User: One residue stands out on this target: a glutamate, the only acidic side chain in a helical patch of serines, leucines and basic residues. I'd like to learn what a binder needs there. The target is a TrpR-like protein from Oscillospiraceae, possibly one domain of it.
Target sequence: MNKKDFKNRNDDLFNAVLKLETAEEAKAFFEDLCTWTELEAISQRYQIAVSLSRGLNYNEILEQIGTSSATISRVNRSLKNGAGGYEIVLSRLADK
The binder is a nanobody.
Starting design: EVQLVESGGGLVQAGGSLRLSCVASGITISDDLMAWYRQPPGNERDWVATIFRGHTVYADSVKGRFTVSRDNAKNTLYLQMNSLEPEDTATYYCWDFKYNIWGQGTLVTVSS

Co-folded model of the target and the binder:
């Protein structure tokens, strides 16, 4: 499988995600798509991003989430210099 | 009292520039995740740009034309808008994620 084919498959996945209309539908799709371990890991990374964006420090996050400092550092790097995906999602949670 | 107050809106010709300010009081906005939104007349409020610490993200429609920045000493968020188009006409709002508060908005009108 070359990089072009992999990239095209990723676009298909992201377009499928856009068809989800409720939290219940999103939960069902991700539960089918992911193992329990995979879903736990991506949920944890999202929780870390929320906590960092709210101003929690690493020790507070370690206590609340039970993750590693290496994982927190990876999420923090994405918030500082990543693709902006966390910022987009968190911004769109704003109360309209 | 905690509030965000936008200013700097006005009438500008297409191709022109404006700088919007969002001054925070009652809170310190240093390092907060903050965003600019805009609401065109008769439409939904649309996301424009986000800053978290020093990392900035922009909607495709404004990339290369708008720049968000923050002055911690003045407790102020900025939106520099260049190469304005009539489609940029909207009320612009700032928002702070941590406190979930909005400003009152400032109107930008871009005439052709």
């Amino acid at each position: 499988m070359n990089k072009k084919d992999f990239k095209n498959r990723n676009d298909d996945l992201f377009n499928a995600v856009l068809k989800l209309e409720t939290a219940e539908e999103a939960k069902a799709f991700f539960e089918d798509l992911c193992t329990w371990t995979e879903l736990e890991a991506i949920s944890q990374r999202y929780q870390i991003a929320v906590s960092l964006s709210r101003g929690l420090n690493y020790n507070e996050i370690l206590e609340q989430i039970g993750t590693s400092s290496a994982t927190i550092s990876r999420v923090n790097r994405s918030l500082k210099n990543g693709a902006g995906g966390y910022e987009i999602v968190l911004s769109r949670l704003a109360d309209k | 009292e905690v509030q965000l107050v936008e200013s700097g809106g006005g009438l500008v010709q297409a191709g022109g520039s404006l700088r919007l300010s969002c001054v925070a009081s009652g809170i310190t906005i240093s390092d907060d995740l903050m965003a600019w939104y805009r609401q065109p007349p008769g439409n939904e409020r649309d996301w424009v740009a986000t800053i978290f610490r020093g990392h900035t993200v922009y909607a495709d429609s404004v990339k290369g034309r708008f720049t968000v920045s923050r002055d911690n000493a003045k407790n102020t968020l900025y939106l520099q808008m260049n190469s304005l188009e009539p489609e940029d006409t909207a009320t612009y709002y700032c928002w702070d994620f941590k406190y979930n508060i909005w400003g009152q908005g400032t109107l930008v009108t871009v005439s052709s």

Expert: That glutamate is Glu87. In the starting model the binder's Leu33, Thr50, His55 and Val57 all touch it, while the binder's Phe97 and Lys98 reach the target's Arg54 nearby. Numbering runs straight along each chain, not by an antibody scheme. Everything here, structures and outcomes alike, is calculated; nothing was measured in a laboratory. The starting design is the first reference, and a variant replaces it only if it is predicted to do better.

User: Start with L33I. Leu33, in CDR1, packs against the target's Ser53, Glu87 and Leu90. Does a branched side chain of the same size serve as well?

Expert: It is predicted to weaken binding greatly, so the reference stays. The model finds no dependable placement for Ile33. The likely reason is shape, since size and greasiness hardly change.

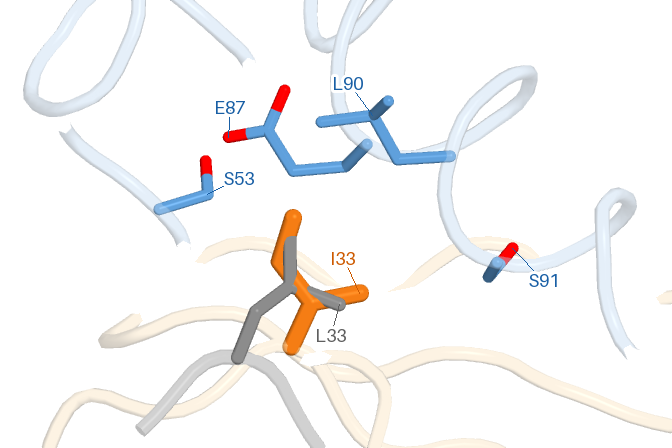
L33I beside the target's Ser53, Glu87, Leu90 and Ser91, with the old side chain in gray, the new one in orange and the target's residues in blue. In every panel, a dashed line is a polar contact in that particular model; the description keeps to bonds found in a majority of the models.

User: Next, four mutations together: L33A, F52Y, K98L and N100D. In the reference, Phe52 packs on the target's Ser53 and Leu79, Lys98 lies against Arg54, and Asn100 only grazes Asp95. Leu33 is as before.

Expert: The variant underperforms by a wide margin in silico, and the reference is kept. None of the four new residues has a trustworthy position. Shrinking Leu33 to alanine probably gives up greasy contact, but the group can't show which mutation does the harm.

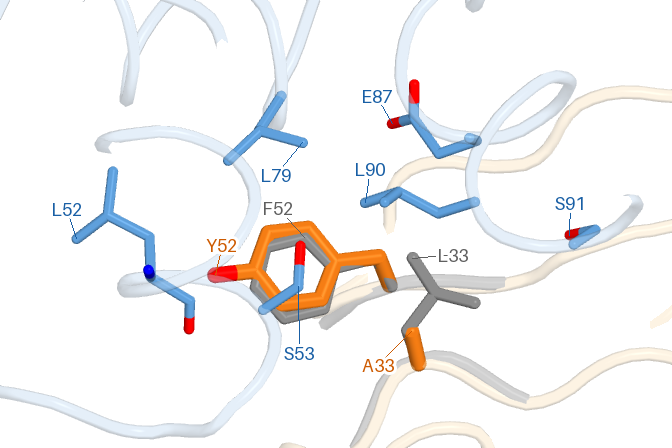
F52Y and L33A, laid onto the earlier design's pose, near the target's Leu52, Ser53, Leu79, Glu87, Leu90 and Ser91.

User: What about F52Y alone? It adds a hydroxyl to the CDR2 ring that packs on the target's Ser53 and Leu79.

Expert: It is computed to be neutral, about level with the reference, which stays. Tyr52 keeps Leu79 but loses Ser53. Next to it, the binder's Arg53 gives up a hydrogen bond to the target's Asn76 and moves against Lys80, a like charge. The ring is nearly unchanged, which probably explains the small effect.

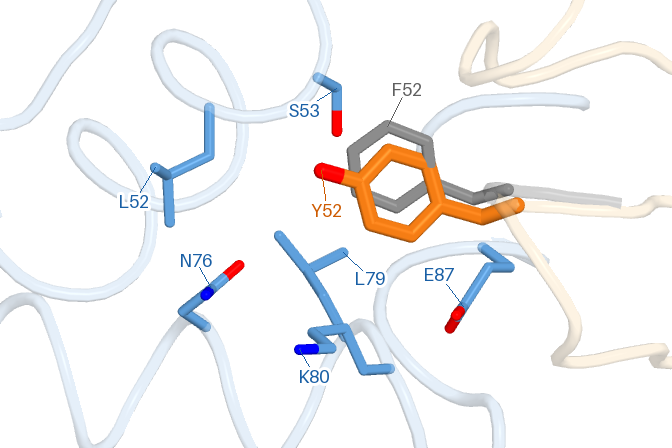
F52Y near the target's Leu52, Ser53, Asn76, Leu79, Lys80 and Glu87.

User: Now L33I, A35Y, R53I and K98R as a set. Ala35 sits close to the target's Ser91 without much contact, Arg53 hydrogen-bonds to Asn76, and Leu33 and Lys98 have the contacts already described.

Expert: The set is computed to be strongly unfavorable, and the reference holds. The modelled pose can't be relied on at any of the four positions. Tyrosine is far bulkier than alanine and may crowd the interface, though the blame can't be divided.

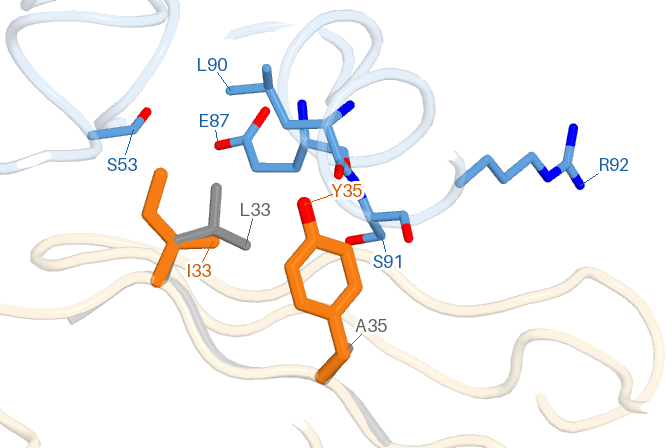
L33I and A35Y, laid onto the earlier design's pose, near the target's Ser53, Glu87, Leu90, Ser91 and Arg92.

User: Try K98E. Lys98, in CDR3, packs along the target's Arg54, and glutamate would put a negative charge there instead.

Expert: It is predicted to bind far more weakly than the reference, which remains in place. Glu98 gets no reliable position. On charge alone, an acid beside Arg54 looks sensible, so the known contact doesn't explain this result.

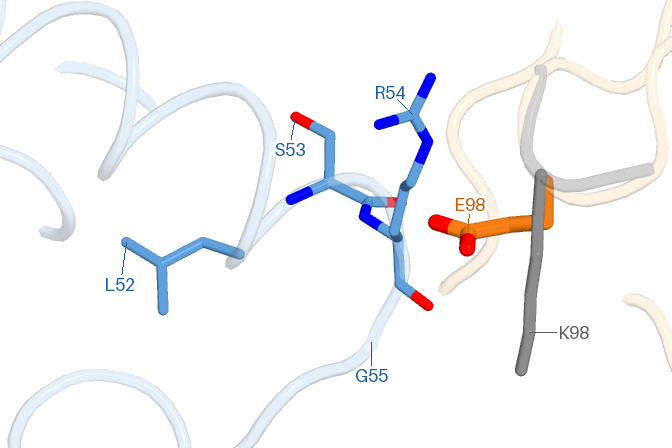
K98E, laid onto the earlier design's pose, near the target's Leu52, Ser53, Arg54 and Gly55.

User: Another group: L33F, F52L, H55S and W95G. His55 hydrogen-bonds to the target's Glu87 and to the backbone of Leu79 and Gly82, and packs on Lys80 and Gly82. Trp95 packs on Ser91 and Ala94. Leu33 and Phe52 are still as in the start.

Expert: In silico, this one underperforms badly, and the reference is unchanged. The interface is no longer modelled with any certainty. Glycine has no side chain to replace Trp95's broad ring, a probable loss, but the other three mutations could matter as much.

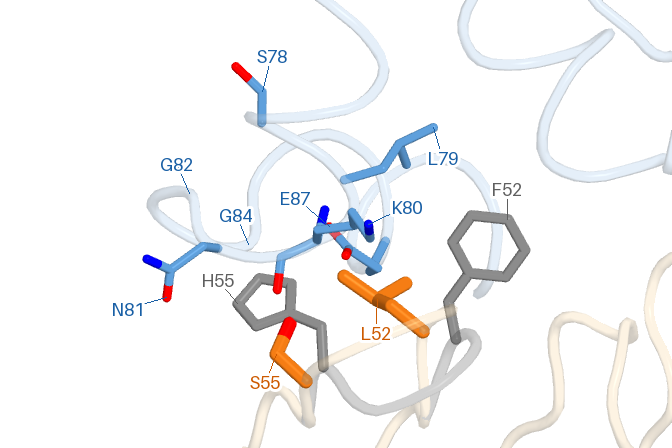
H55S and F52L, laid onto the earlier design's pose, near the target's Ser78, Leu79, Lys80, Asn81, Gly82, Gly84 and Glu87.

User: Consider F97H. Phe97, in CDR3, packs on the target's Ser53, Arg54 and Leu90.

Expert: No real change is predicted, so the reference stays. His97 still packs on Ser53 and Arg54 and gains a hydrogen bond to Ser53, but it loses Leu90. The polar gain probably offsets the lost greasy contact.

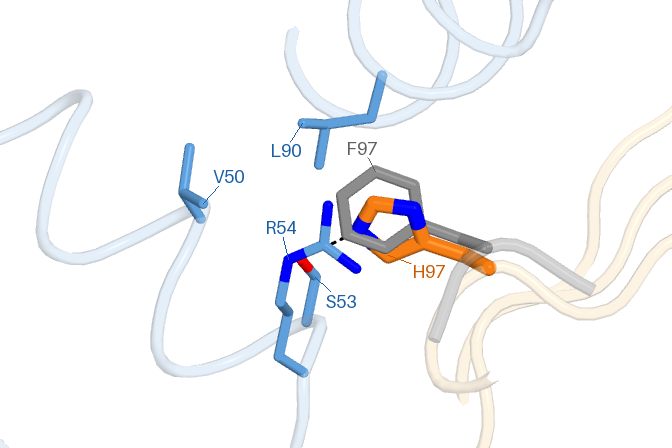
F97H near the target's Val50, Ser53, Arg54 and Leu90.

User: Back to Lys98 and its contact with the target's Arg54, this time with K98A.

Expert: Binding is predicted to weaken greatly, and the reference is kept. Ala98 has no well-defined place in the model. Alanine removes most of the side chain, so lost reach is a plausible cause.

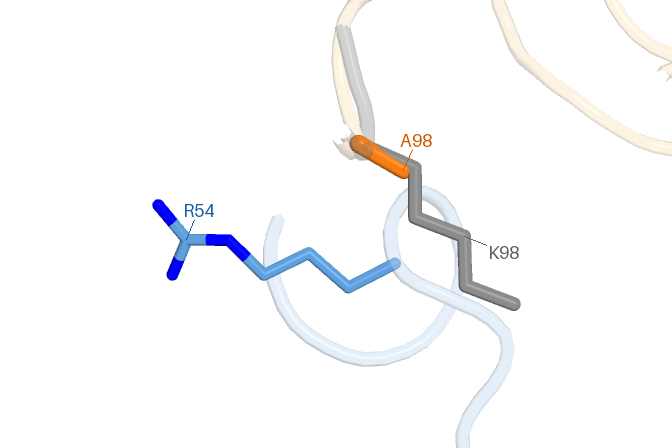
K98A, laid onto the earlier design's pose, near the target's Arg54.

User: Four at once: L33W, T50L, F52M and F97L. Thr50 packs on the target's Glu87 and hydrogen-bonds to Ser91. The other three have the contacts given for the starting design.

Expert: The combination is predicted to bind much more weakly, leaving the reference as it was. The model can't place the new side chains with confidence. Leucine can't make Thr50's side-chain hydrogen bond, which may contribute, but no single mutation can be blamed.

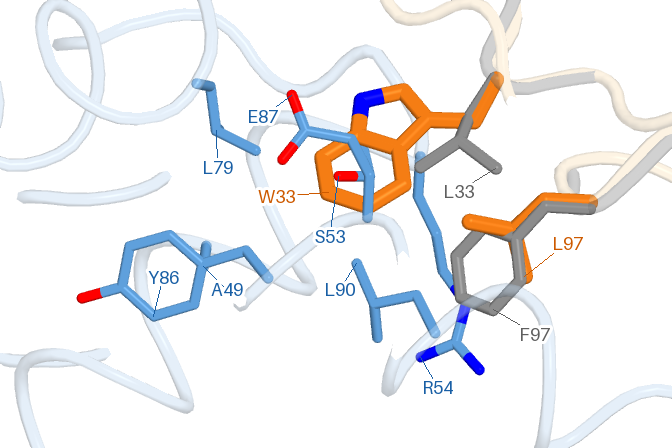
L33W and F97L, laid onto the earlier design's pose, near the target's Ala49, Ser53, Arg54, Leu79, Tyr86, Glu87 and Leu90.

User: And K98L? It keeps a fair-sized side chain beside the target's Arg54 but drops the charge.

Expert: This is computed to be highly unfavorable, and the reference stands. Leu98's position is left unresolved. Bulk alone seems not to replace lysine's long, charged chain.

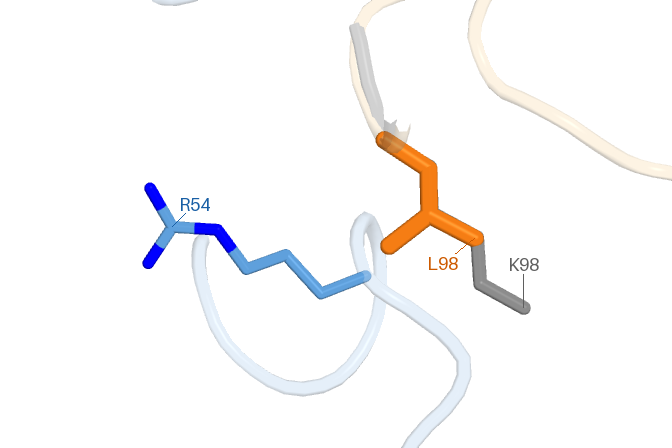
K98L, laid onto the earlier design's pose, near the target's Arg54.

User: Look at R53H. Arg53, in CDR2, hydrogen-bonds to the target's Asn76.

Expert: The variant outperforms the reference in silico, by a clear margin, and becomes the new reference. His53 gives up Asn76 and packs on the target's Lys80, where the binder's Phe52 now packs too. Histidine is mostly neutral near physiological pH, so less repulsion from Lys80 is a likely reason.

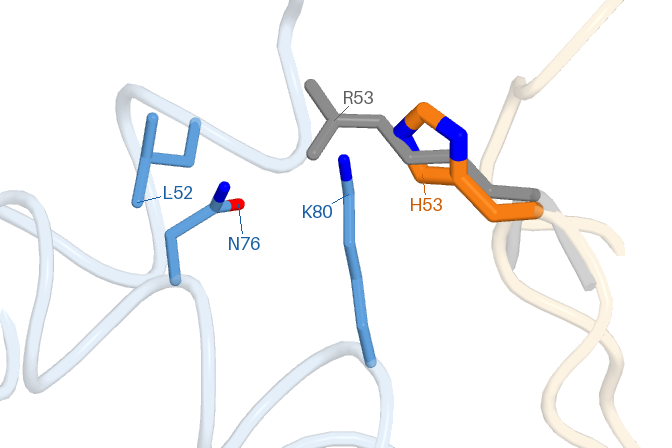
R53H near the target's Leu52, Asn76 and Lys80.

User: With His53 in the reference, take F52W. Phe52 now packs on the target's Ser53, Leu79 and Lys80.

Expert: Binding is predicted to be far weaker, so the reference with His53 is retained. Trp52 has no settled position. Tryptophan is larger than phenylalanine, and it may simply not fit.

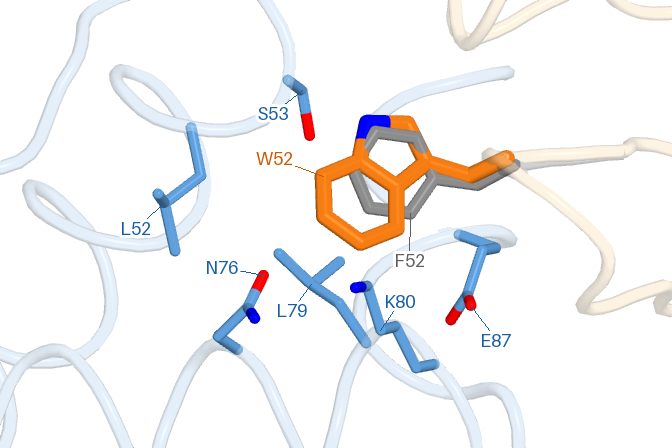
F52W near the target's Leu52, Ser53, Asn76, Leu79, Lys80 and Glu87.

User: V57I is a smaller step. Val57 packs on the target's Gly84, Glu87 and Ile88.

Expert: It is predicted to weaken binding, clearly though not drastically, and the reference stays. Ile57 keeps all three contacts, but the binder's Trp47 loses its packing on Ile88. The extra carbon may crowd that neighbor.

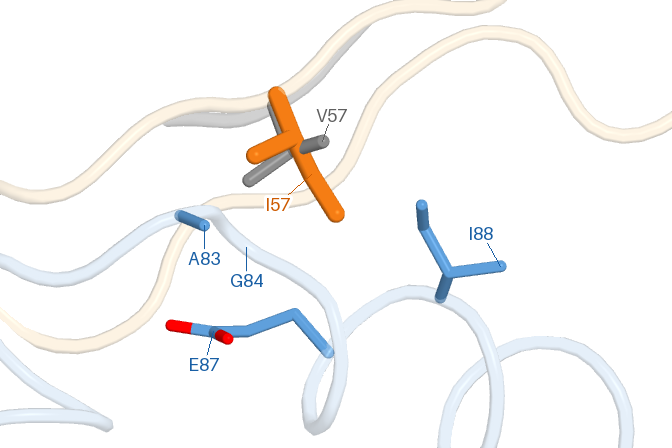
V57I near the target's Ala83, Gly84, Glu87 and Ile88.

User: Now L33I, T50A, F52H and F97Y together. In this reference, Leu33 packs on the target's Ser53 and Leu90, Thr50 touches Glu87 and hydrogen-bonds to Ser91, Phe52 packs on Ser53, Leu79 and Lys80, and Phe97 on Ser53, Arg54 and Leu90.

Expert: The group is computed to be favorable, plainly better than the reference, and all four mutations are carried forward. His52 hydrogen-bonds to Glu87 and to the backbone of Leu79. Ile33 packs on Glu87, Leu90 and Ser91, Tyr97 keeps all of Phe97's contacts, and Ala50 does little. The binder's Tyr37 and Trp47 gain hydrogen bonds to the backbone of Arg92 and to Ser91, while His55 loses Lys80 and Val57 loses Gly84. A polar partner for Glu87 is a likely help, but the gain belongs to the group.

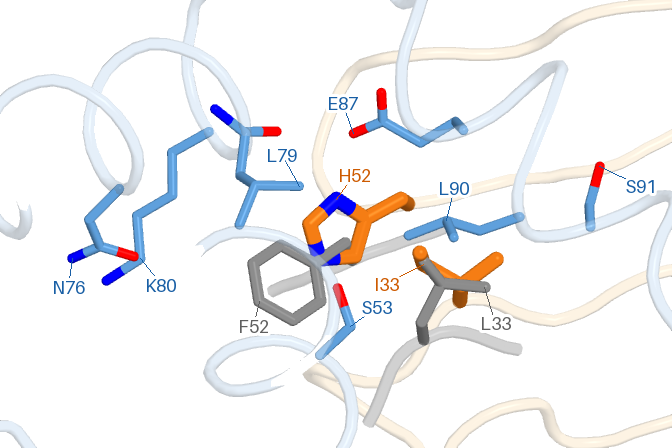
F52H and L33I near the target's Ser53, Asn76, Leu79, Lys80, Glu87, Leu90 and Ser91.

User: From that new reference, try A50Y, H52I, V57Q and Y97W. Ala50 lies near the target's Ser91, Val57 packs on Ile88, and His52 and Tyr97 have the contacts just listed.

Expert: A large loss of binding is predicted, and the reference is kept. None of the replacements is placed dependably. Isoleucine can't hydrogen-bond to Glu87 through its side chain, which may hurt, though four changes are mixed here.

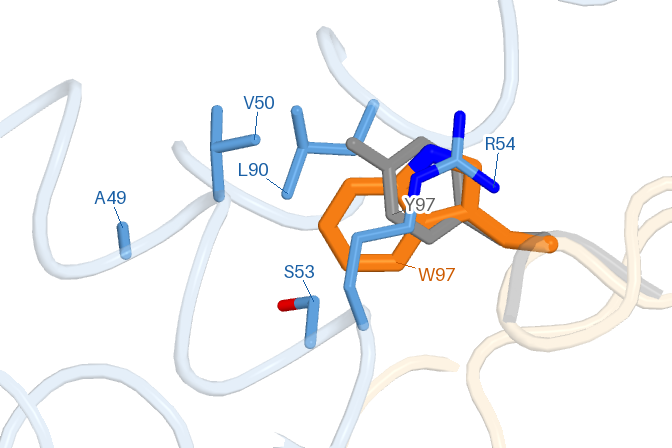
Y97W, laid onto the earlier design's pose, near the target's Ala49, Val50, Ser53, Arg54 and Leu90.

User: How about Y97H, with Tyr97 packing on the target's Ser53, Arg54 and Leu90?

Expert: It is predicted to bind more weakly, a clear step down, so Tyr97 stays. His97 hydrogen-bonds to Ser53 and to the backbone of Leu90 and still packs on both, but it leaves Arg54. The binder's Tyr37 also loses its bond to Arg92's backbone. The smaller ring probably covers less of the site.

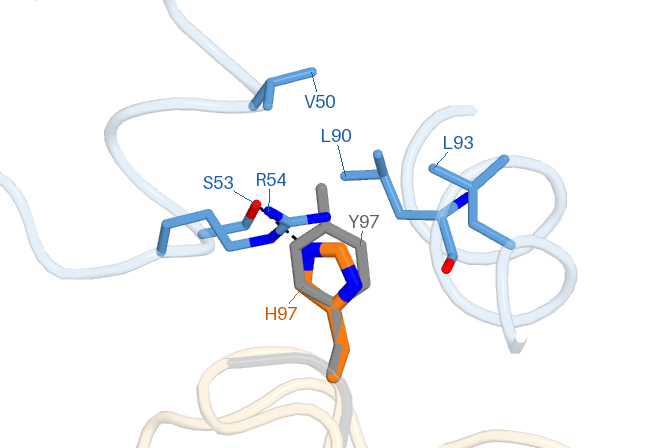
Y97H near the target's Val50, Ser53, Arg54, Leu90 and Leu93.

User: Next, H55T, W95V, Y97W and K98D. His55 hydrogen-bonds to the target's Glu87 and Gly82's backbone and packs on Asn81, Gly82 and Gly84. Trp95 packs on Ser91 and Ala94, Lys98 on Arg54 and Gly55, and Tyr97 is as before.

Expert: The variant falls far short of the reference in silico, and the reference is unchanged. The modelled interface becomes uncertain throughout. Valine is much smaller than tryptophan, so lost packing is plausible, but the effects can't be separated.

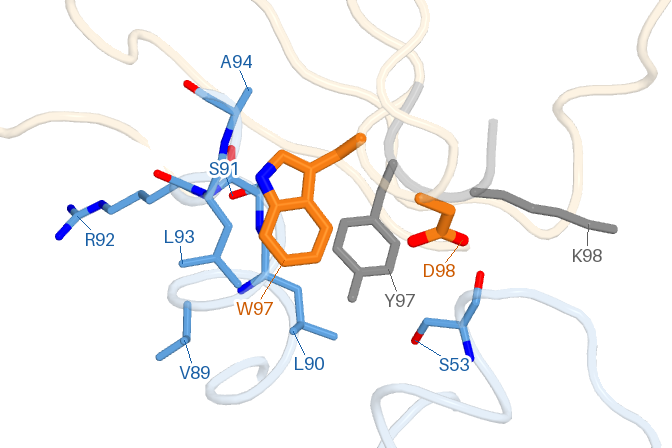
Y97W and K98D, laid onto the earlier design's pose, near the target's Ser53, Val89, Leu90, Ser91, Arg92, Leu93 and Ala94.

User: Y97E would set an acid where Tyr97 packs on the target's Ser53, Arg54 and Leu90. Does the charge help?

Expert: It is computed to be very unfavorable, and the reference remains. Yet Glu97 forms a salt bridge with Arg54 and a hydrogen bond to Ser53, and the binder's His52 gains contact with Lys80. Losing the aromatic ring and its packing on Leu90 may cost more, but the contacts don't fully explain so large a drop.

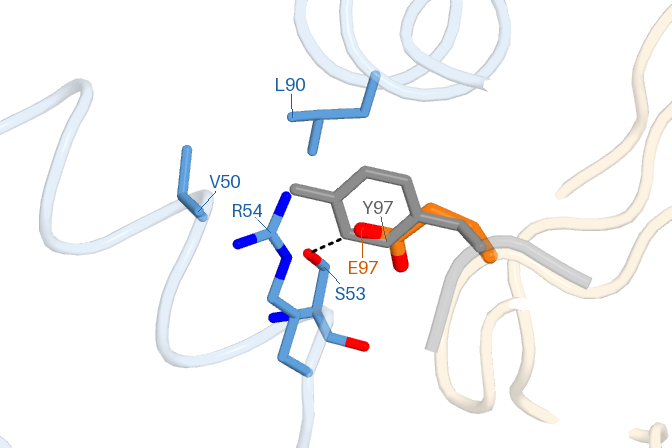
Y97E near the target's Val50, Ser53, Arg54 and Leu90.

User: And A50K, H53G, H55F and N100S? Ala50 sits by the target's Ser91, His53 packs on Lys80, His55 bonds to Glu87 as described, and Asn100 has no steady contact.

Expert: Much weaker binding is predicted, so the reference stays as it is. The new side chains can't be positioned reliably. Phenylalanine can't hydrogen-bond to Glu87 through its side chain, a possible cost among four untested separately.

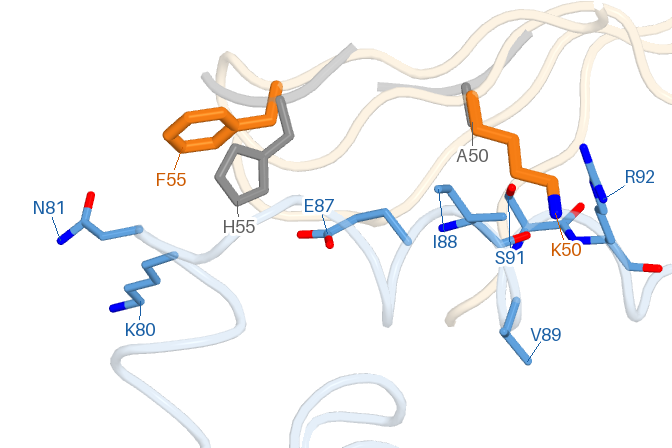
H55F and A50K, laid onto the earlier design's pose, near the target's Lys80, Asn81, Glu87, Ile88, Val89, Ser91 and Arg92.

User: So which design comes out best?

Expert: The one carrying L33I, T50A, F52H, R53H and F97Y. It is predicted to bind far more tightly than the starting design, and its modelled interface is moderately confident.
Final design: EVQLVESGGGLVQAGGSLRLSCVASGITISDDIMAWYRQPPGNERDWVAAIHHGHTVYADSVKGRFTVSRDNAKNTLYLQMNSLEPEDTATYYCWDYKYNIWGQGTLVTVSS

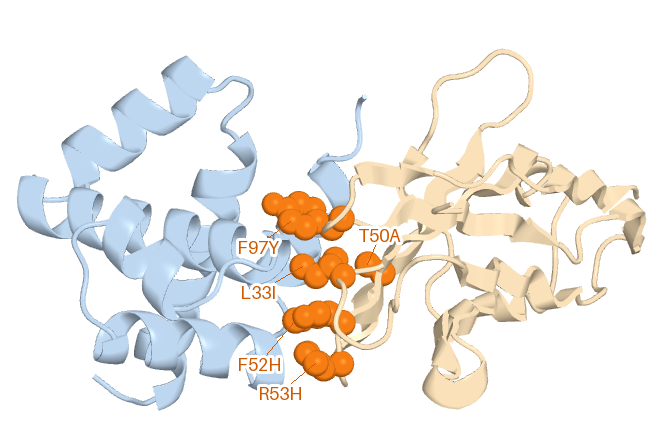
The whole final complex, with the target in pale blue, the binder in pale orange and the side chains that differ from the start as orange spheres.

User: What does this target want from a binder, then?

Expert: Around Glu87, the predictions favor polar side chains that can hydrogen-bond. His55 does this from the start and His52 joins it in the final design. Every variant that replaces His55 fares badly, but always with other mutations. At 52, tyrosine is tolerated in the starting design, while tryptophan is strongly disfavored once His53 is present.

Near Lys80, His53 is favored over Arg53, so avoid adding positive charge there. Beside Arg54, keep Lys98: alanine, leucine and glutamate each fail alone, for reasons its contacts don't make clear.

Position 97 wants an aromatic ring over Ser53, Arg54 and Leu90. Tyrosine suits the final design better than histidine, and glutamate is strongly disfavored despite its salt bridge. Tryptophan appears only in failing groups, so its own effect is unknown.

At 33, a mid-sized greasy side chain fits, but context matters: isoleucine fails alone in the starting design and belongs to the group that succeeds later. Keep Val57, since even one more carbon is unfavorable, and keep Trp95 against Ser91 and Ala94, though its replacements were only tried in groups. Small Ala50 is acceptable in the final design; larger residues there appear only in failing groups.

The broader lesson is that a plausible new contact, even a salt bridge, doesn't guarantee a better prediction. Whether any of these designs truly binds is still unknown.